Target, gamma-glutamylcyclotransferase from Segetibacter: MNSNITRLFVYGTLRRGFHNPAYKYISKHFVEVGEAQVKGKLYDLGEYPGAVATDEESFVKGELYELKEAGEFEWVIEQLDDYEGLNPEEGEAPLYKRQSVEVRFNDQRFQAWIYWYNGNISENALIPSGDYFDSITTKST

Starting minibinder: DDDDDDDSPAGRRRRIFRRYVRRKLRKALRKLDGFDDDADAEDLADAIMDALPDDEQMFELLDILRELEEVLEQQ

Predicted starting complex, target first:
Amino acid sequence: MNSNITRLFVYGTLRRGFHNPAYKYISKHFVEVGEAQVKGKLYDLGEYPGAVATDEESFVKGELYELKEAGEFEWVIEQLDDYEGLNPEEGEAPLYKRQSVEVRFNDQRFQAWIYWYNGNISENALIPSGDYFDSITTKST
Amino acid sequence: DDDDDDDSPAGRRRRIFRRYVRRKLRKALRKLDGFDDDADAEDLADAIMDALPDDEQMFELLDILRELEEVLEQQ
């Protein structure tokens, strides 16, 4: 389960409804499969969230996407990788790292790509529900 | 100070992505007639990058540059 994976799980500002202009690139190349979740912990980093993998029974909520044209994967993912800061300046650590993960969608399980946060986190920044929308609504309302 | 004090993850991501887009743009410009000189491609790439307002347009530019390169390679 590696180079054949053309599904993407997004949990942050690339989700539908965050009004990020970059979402139009997601919607251009992918079809939304639906709301889904992965095992992990979600943290509020200020302008956007970061998820990390966990062995605990904790879930990150997000959206599962499927690439419209499988032949486009290498191009599309290269752009997204750079957008997510995987190719920093020499001597800097990547902001995120891309890995495959098991995604739970309804009663089914799929392999998809996820961008795990690769920086420092504080447990005070934990979003207990695993849903970034809850962090935004708490700050606003 | 304000112009270059954004060492946050968000600021770093924006710089990394903009650098990538600019590099792709410069490479594509060098394949066009009249842009054999690195300085000309650099100047035009800078002007184009300054005119792009957001990430949507940068992604659109990247897809356009890919299509352009495919056409030029078929020549």

All structures and outcomes below were computed with a structural model, and none has been verified by measurement.

## Mutant 1: p.Arg19Tyr

Arg19, in the binder's first helix, lay against target Glu89 and formed a salt bridge with it. The binder with p.Arg19Tyr was a stronger predicted hit than the starting design and became the incumbent. Tyr19 only grazed Glu89, but binder Tyr20 gained a hydrogen bond to the backbone of target Asn87, and binder Lys24 gained one to target Gln79. The benefit may have come from these neighbors settling differently.

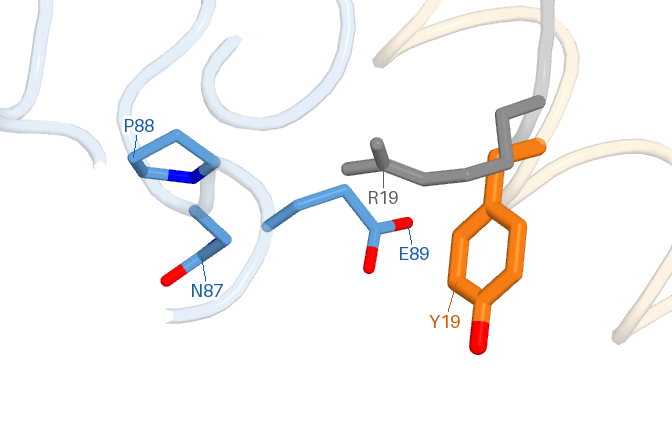
The p.Arg19Tyr swap near target Asn87, Pro88 and Glu89, with the old side chain gray, the new one orange and target residues blue. Dashes in these pictures mark polar contacts in a single prediction; the text goes by what most predictions agree on, which may be fewer bonds.

## Mutant 2: p.Phe59Val

Phe59, in the binder's third helix, nestled among target Ala22, Tyr25, Gln79, Leu80 and Tyr83. With p.Phe59Val, computed affinity fell far below the incumbent's. The model could not place the binder reliably. Valine is short, branched and a poor helix former, and probably could not fill this largely hydrophobic pocket.

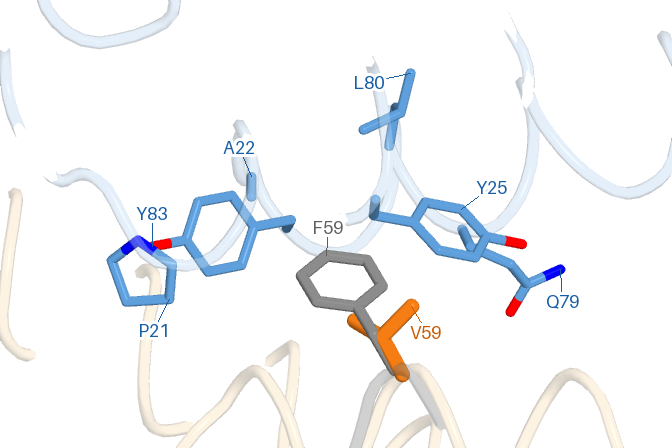
The p.Phe59Val variant laid onto the earlier pose, near target Ala22, Tyr25, Leu80 and Tyr83.

## Mutant 3: p.Asp63Asn

Asp63, in the third helix, made hydrogen bonds to target Tyr25, His29 and Trp75 and a salt bridge to target Lys28. For predicted binding, p.Asp63Asn was very harmful. No dependable pose emerged. Asparagine keeps the size of aspartate but loses the charge and turns an acceptor into a donor, so the site appeared to need a carboxylate.

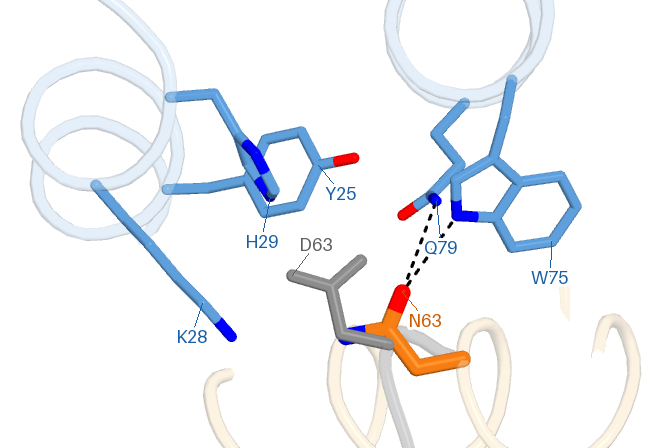
The p.Asp63Asn swap among target Tyr25, Lys28, His29 and Trp75.

## Mutant 4: p.Lys24Gln and p.Asp43Ala

Binder Lys24, in the first helix, formed salt bridges with target Glu78 and Asp82, hydrogen-bonded to Gln79 and rested on Trp75. Asp43, in the second helix, had no stable target contact. Together, p.Lys24Gln and p.Asp43Ala gave a far looser predicted binder than the incumbent. Neither new residue engaged the target, and binder Tyr20 left target Asn87. Lost charge pairing was a plausible cause, though the swaps were not separated here.

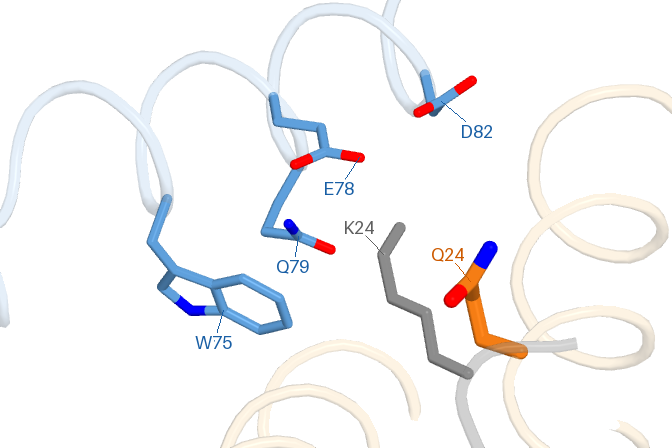
The p.Lys24Gln swap facing target Trp75, Glu78, Gln79 and Asp82.

## Mutant 5: p.Lys24Ala and p.Phe59Tyr

Binder Lys24 paired with target Glu78 and Asp82, while Phe59 occupied the pocket between target Tyr25 and Tyr83. The binder with p.Lys24Ala and p.Phe59Tyr was a much weaker predicted hit than the incumbent. Its position on the target was uncertain. Alanine removed a charge and tyrosine added a hydroxyl at a mostly nonpolar site, and either could have been responsible.

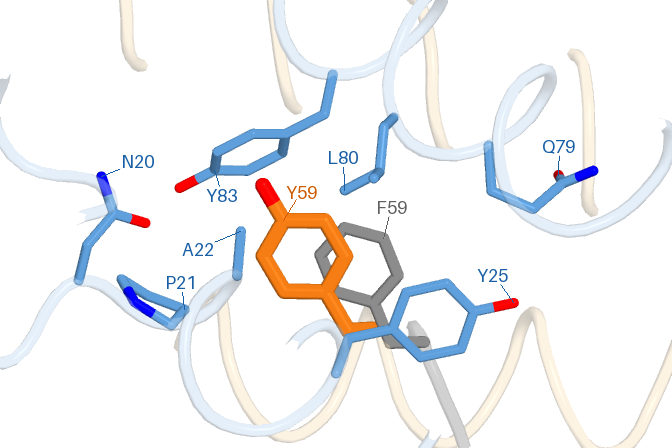
The p.Phe59Tyr swap laid onto the earlier pose, near target Ala22, Tyr25, Leu80 and Tyr83.

## Mutant 6: p.Pro9Leu

Pro9, at the start of the first helix, made only glancing contact with target Leu95. In silico, the p.Pro9Leu variant's affinity improved over the incumbent's, and the swap was carried forward. Leu9 packed against target Leu45, Tyr48 and Leu95, and binder Ile16 also reached Leu95. The longer side chain probably covered a hydrophobic patch that proline had left exposed.

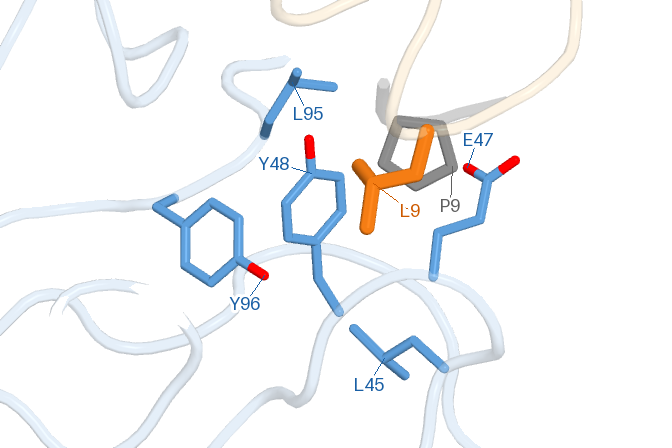
The p.Pro9Leu swap beside target Leu45, Tyr48 and Leu95.

## Mutant 7: p.Leu62Ala and p.Asp63Trp

In the third helix, Leu62 rested on target Gln79, and Asp63 linked target Tyr25, Lys28, His29 and Trp75. Combining p.Leu62Ala with p.Asp63Trp was severely detrimental to predicted binding, and both were discarded. Ala62 scarcely reached the target, while Trp63 lay against target His29 and Trp75 without the former polar bonds. This fitted a need for a carboxylate, although the smaller residue at 62 may have contributed.

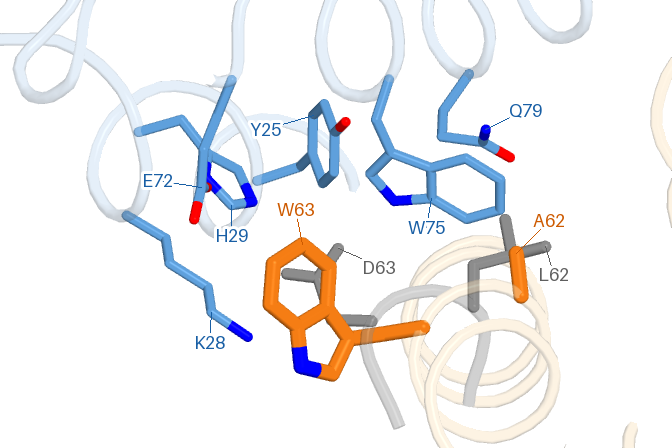
The p.Leu62Ala and p.Asp63Trp swaps near target Tyr25, Lys28, His29, Trp75 and Gln79.

## Mutant 8: p.Arg66Lys

Arg66, farther along the third helix, formed a salt bridge with target Glu72 and leaned on Trp75. With p.Arg66Lys, the design was predicted to bind about as tightly as the incumbent, which stayed in place. Lys66 kept the Trp75 contact but not the salt bridge, suggesting that this peripheral ion pair contributed little.

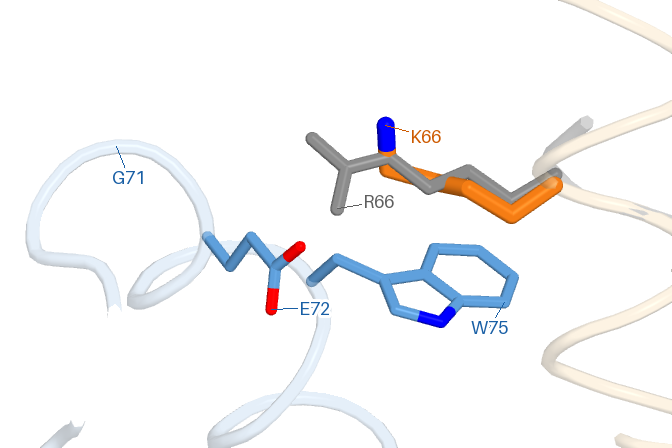
The p.Arg66Lys swap near target Glu72 and Trp75.

## Mutant 9: p.Lys24Gln

Binder Lys24 still contacted target Trp75, Glu78, Gln79 and Asp82. The binder with p.Lys24Gln alone was a far weaker predicted hit than the incumbent. Gln24 made no lasting contact, and binder Tyr20 traded target Asn87 for Gln79. This swap was therefore enough to explain mutant 4. In this background, lysine supplied the only positive charge paired with Glu78 and Asp82, which probably made it hard to replace.

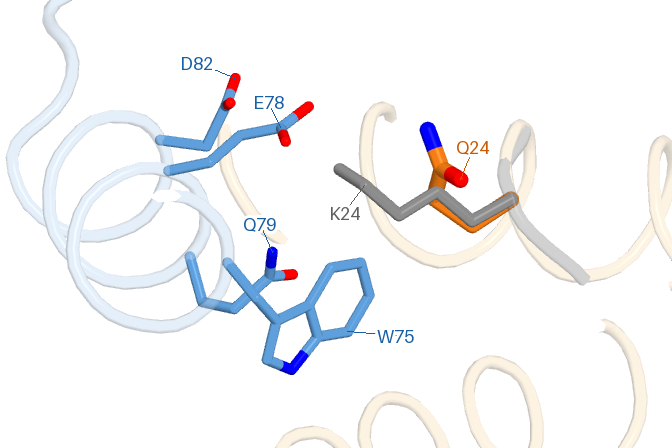
The p.Lys24Gln swap opposite target Trp75, Glu78, Gln79 and Asp82.

## Mutant 10: p.Phe59Gln

Binder Phe59 remained packed against target Ala22, Tyr25, Gln79, Leu80 and Tyr83. The p.Phe59Gln variant's computed affinity declined steeply relative to the incumbent's. No convincing complex was obtained. Glutamine is longer than valine, but its polar amide was presumably costly to bury here.

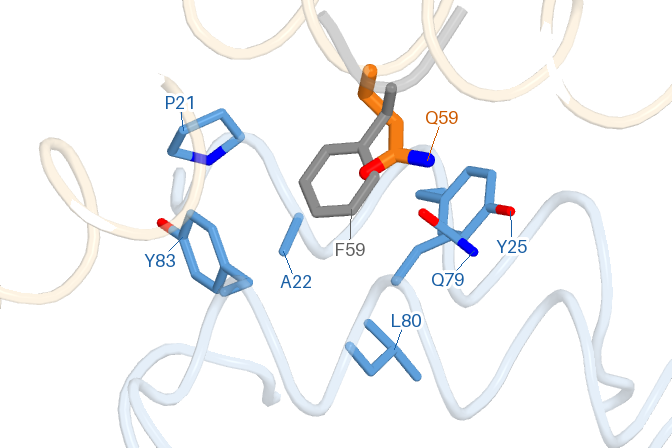
The p.Phe59Gln variant laid onto the earlier pose, near target Ala22, Tyr25, Leu80 and Tyr83.

## Mutant 11: p.Tyr20Arg and p.Phe59Leu

Tyr20, in the first helix, touched target Asp82 and Asn87 and hydrogen-bonded to the Asn87 backbone. Phe59 sat in the pocket beside target Tyr25. For predicted binding, p.Tyr20Arg with p.Phe59Leu was beneficial, and this mutant became the incumbent.

Arg20 formed salt bridges with target Glu78 and Asp82, joining binder Lys24 at that acidic patch. Leu59 packed against target Tyr25 and Gln79, with a backbone hydrogen bond to the latter. Added charge pairing may have helped while leucine preserved enough nonpolar bulk, but neither swap was tested alone.

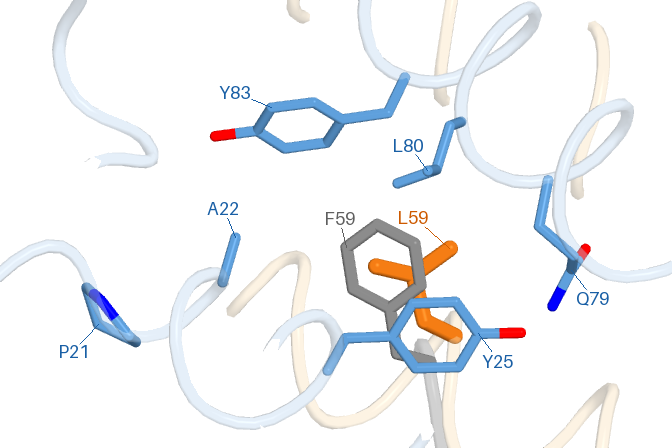
The p.Phe59Leu swap near target Ala22, Tyr25, Gln79 and Tyr83.

## Mutant 12: p.Arg14His and p.Asp63Glu

Arg14, in the first helix, had no persistent target contact, while Asp63 bonded to target Tyr25, Lys28, His29, Trp75 and Gln79. The swaps p.Arg14His and p.Asp63Glu yielded a predicted binder about as tight as the incumbent and were not kept. His14 stayed clear of the target. Glu63 retained the Lys28 salt bridge and His29 hydrogen bond, suggesting that charge mattered more here than exact length.

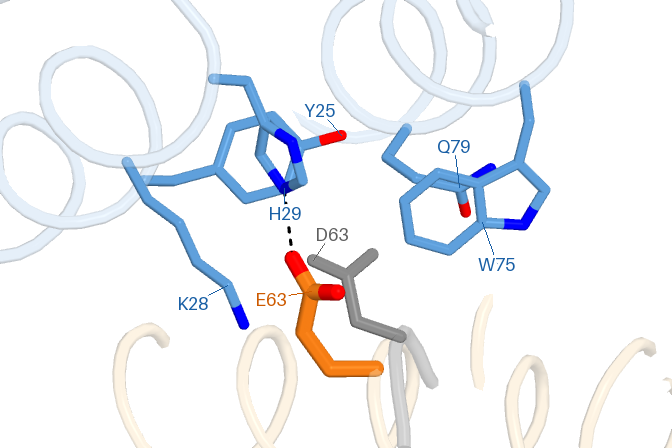
The p.Asp63Glu swap among target Tyr25, Lys28, His29, Trp75 and Gln79.

## Mutant 13: p.Lys24Gln and p.Asp55Ser

Binder Lys24 bonded to target Glu78, Gln79 and Asp82, and Asp55, at the start of the third helix, lay against target Tyr83. The binder with p.Lys24Gln and p.Asp55Ser was a weaker predicted hit than the incumbent. Gln24 touched only target Trp75, Ser55 stayed on Tyr83, and binder Arg13 lost its hydrogen bond to target Tyr48. The decline could not be assigned to either swap alone.

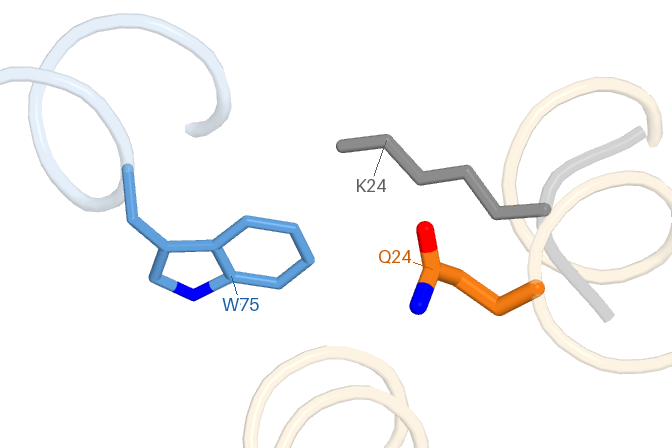
The p.Lys24Gln swap near target Trp75, with the old binder laid onto the new pose.

## Mutant 14: p.Arg66Lys

In the current incumbent, Arg66 again paired with target Glu72 and rested on Trp75. In silico, the p.Arg66Lys variant's affinity was on par with the incumbent's, and arginine was retained. As in mutant 8, lysine kept only the Trp75 contact, supporting the inference that the Glu72 salt bridge was dispensable.

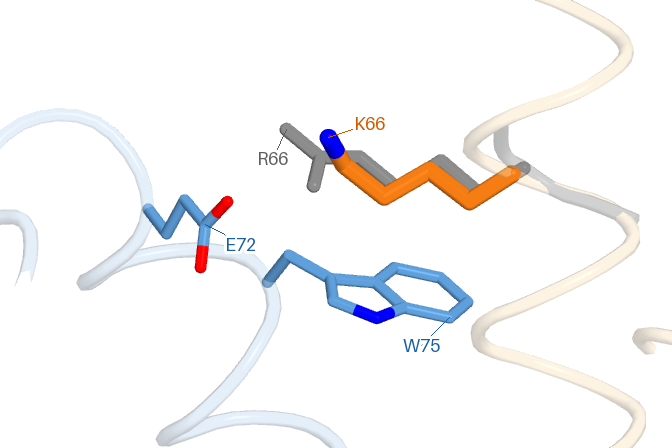
The p.Arg66Lys swap beside target Glu72 and Trp75.

## Mutant 15: p.Arg20Val

Binder Arg20 formed salt bridges with target Glu78 and Asp82 and touched Asn87. For predicted binding, p.Arg20Val was harmful. Val20 contacted only Asp82, and binder Phe17 drew away from that residue. Valine probably lacked both the reach that tyrosine and arginine had offered and the charge that complemented the acidic patch.

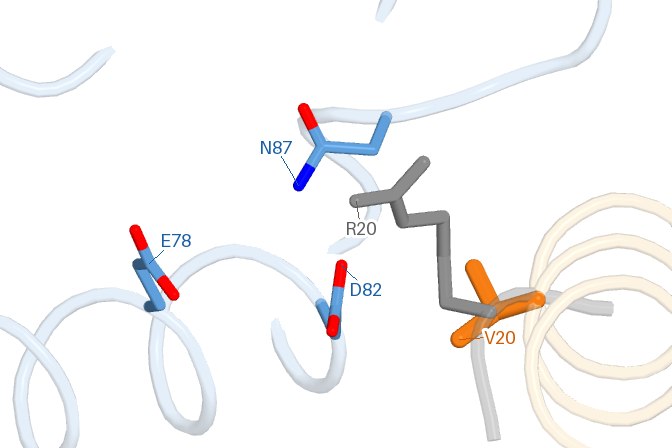
The p.Arg20Val swap facing target Glu78, Asp82 and Asn87.

## Mutant 16: p.Ser8Thr

Ser8, in the loop before the first helix, did not consistently touch the target. With p.Ser8Thr, the binder was predicted to be about as tight as the incumbent, which was kept. Thr8 also stayed off the target, as expected for a conservative swap outside the interface.

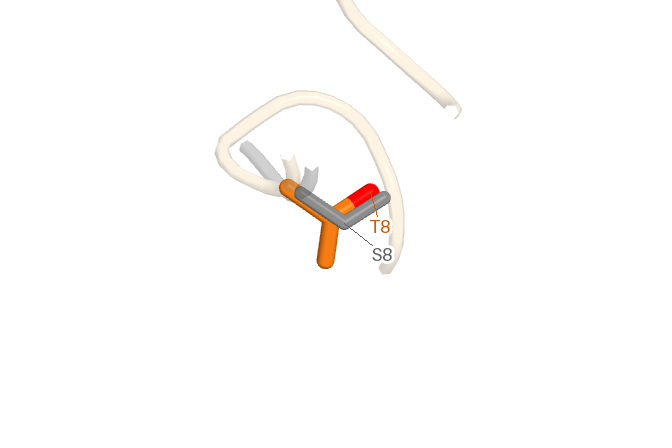
The p.Ser8Thr swap, with no target residue close enough to be drawn.

## Mutant 17: p.Leu59Asp

Binder Leu59 packed against target Tyr25 and Gln79. The binder with p.Leu59Asp was a far weaker predicted hit than the incumbent. The model settled on no trustworthy pose. A short, charged side chain would be costly to bury here, consistent with a preference for sizeable nonpolar residues.

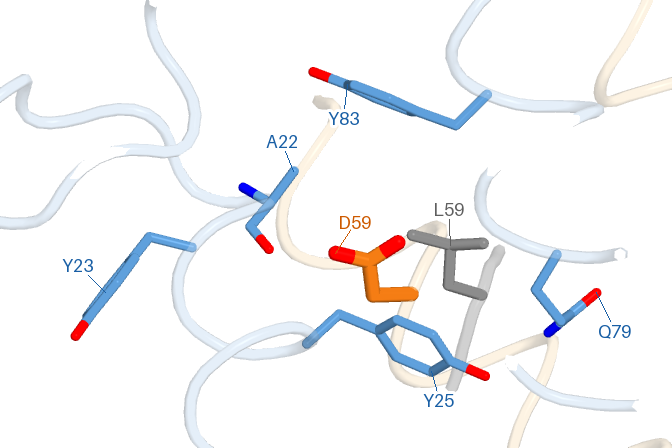
The p.Leu59Asp variant laid onto the earlier pose, near target Ala22, Tyr25, Gln79 and Tyr83.

## Mutant 18: p.Lys24Gln

Binder Lys24 shared target Glu78 and Asp82 with binder Arg20 and hydrogen-bonded to target Gln79. The p.Lys24Gln variant's computed affinity roughly matched the incumbent's, and the swap was not adopted. Gln24 hydrogen-bonded to Gln79 and Asp82. Arg20, absent in mutant 9, probably now supplied enough positive charge, even though it lost its Glu78 salt bridge. The decline in mutant 13 thus pointed to p.Asp55Ser or to the combination.

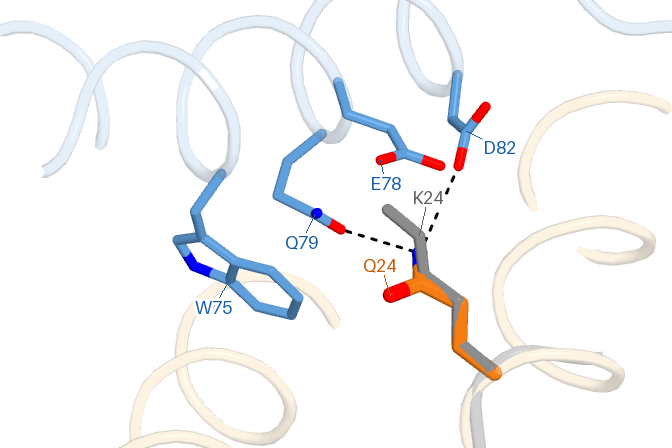
The p.Lys24Gln swap near target Trp75, Glu78, Gln79 and Asp82.

## Mutant 19: p.Phe17Ser

Phe17, in the first helix, packed against target Asp82 and Tyr83. For predicted binding, p.Phe17Ser was unfavorable, and the incumbent stood. Ser17 touched only Tyr83, and binder Arg20 and Lys24 both lost their salt bridges to target Glu78. The ring probably supplied packing that also steadied those neighbors.

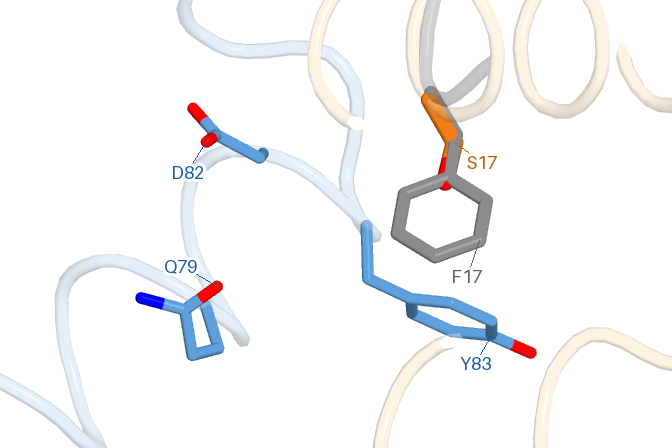
The p.Phe17Ser swap near target Gln79, Asp82 and Tyr83.

## The final design

Mutant 11 was the best overall, carrying p.Pro9Leu, p.Arg19Tyr, p.Tyr20Arg and p.Phe59Leu. Its interface was modelled with confidence, and it was predicted to bind far better than the starting design.

Final sequence: DDDDDDDSLAGRRRRIFRYRVRRKLRKALRKLDGFDDDADAEDLADAIMDALPDDEQMLELLDILRELEEVLEQQ

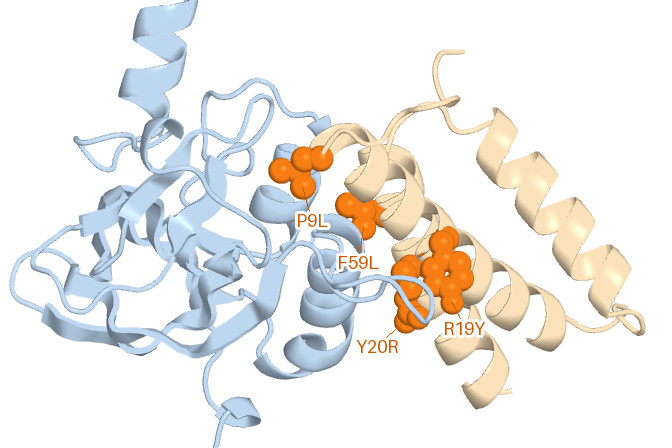
The final complex, with the target pale blue, the binder pale orange and side chains that differ from the start shown as orange spheres.

## What the predictions favored

On the binder's third helix, the predictions favored phenylalanine or leucine at 59, against target Tyr25 and Gln79, and a carboxylate at 63, facing target Lys28 and His29. Small, polar or charged replacements at 59 and uncharged ones at 63 were the changes to avoid.

On the first helix, they favored leucine at 9 for the target's Leu45, Tyr48 and Leu95 patch, a bulky residue such as phenylalanine at 17, and tyrosine over arginine at 19. Target Glu78 and Asp82 called for positive charge from binder position 20 or 24, with Arg20 apparently making Lys24 replaceable. Shortening 17 or 20, or leaving both 20 and 24 uncharged, was disfavored. Binder positions 8, 14 and 66 tolerated the swaps tried.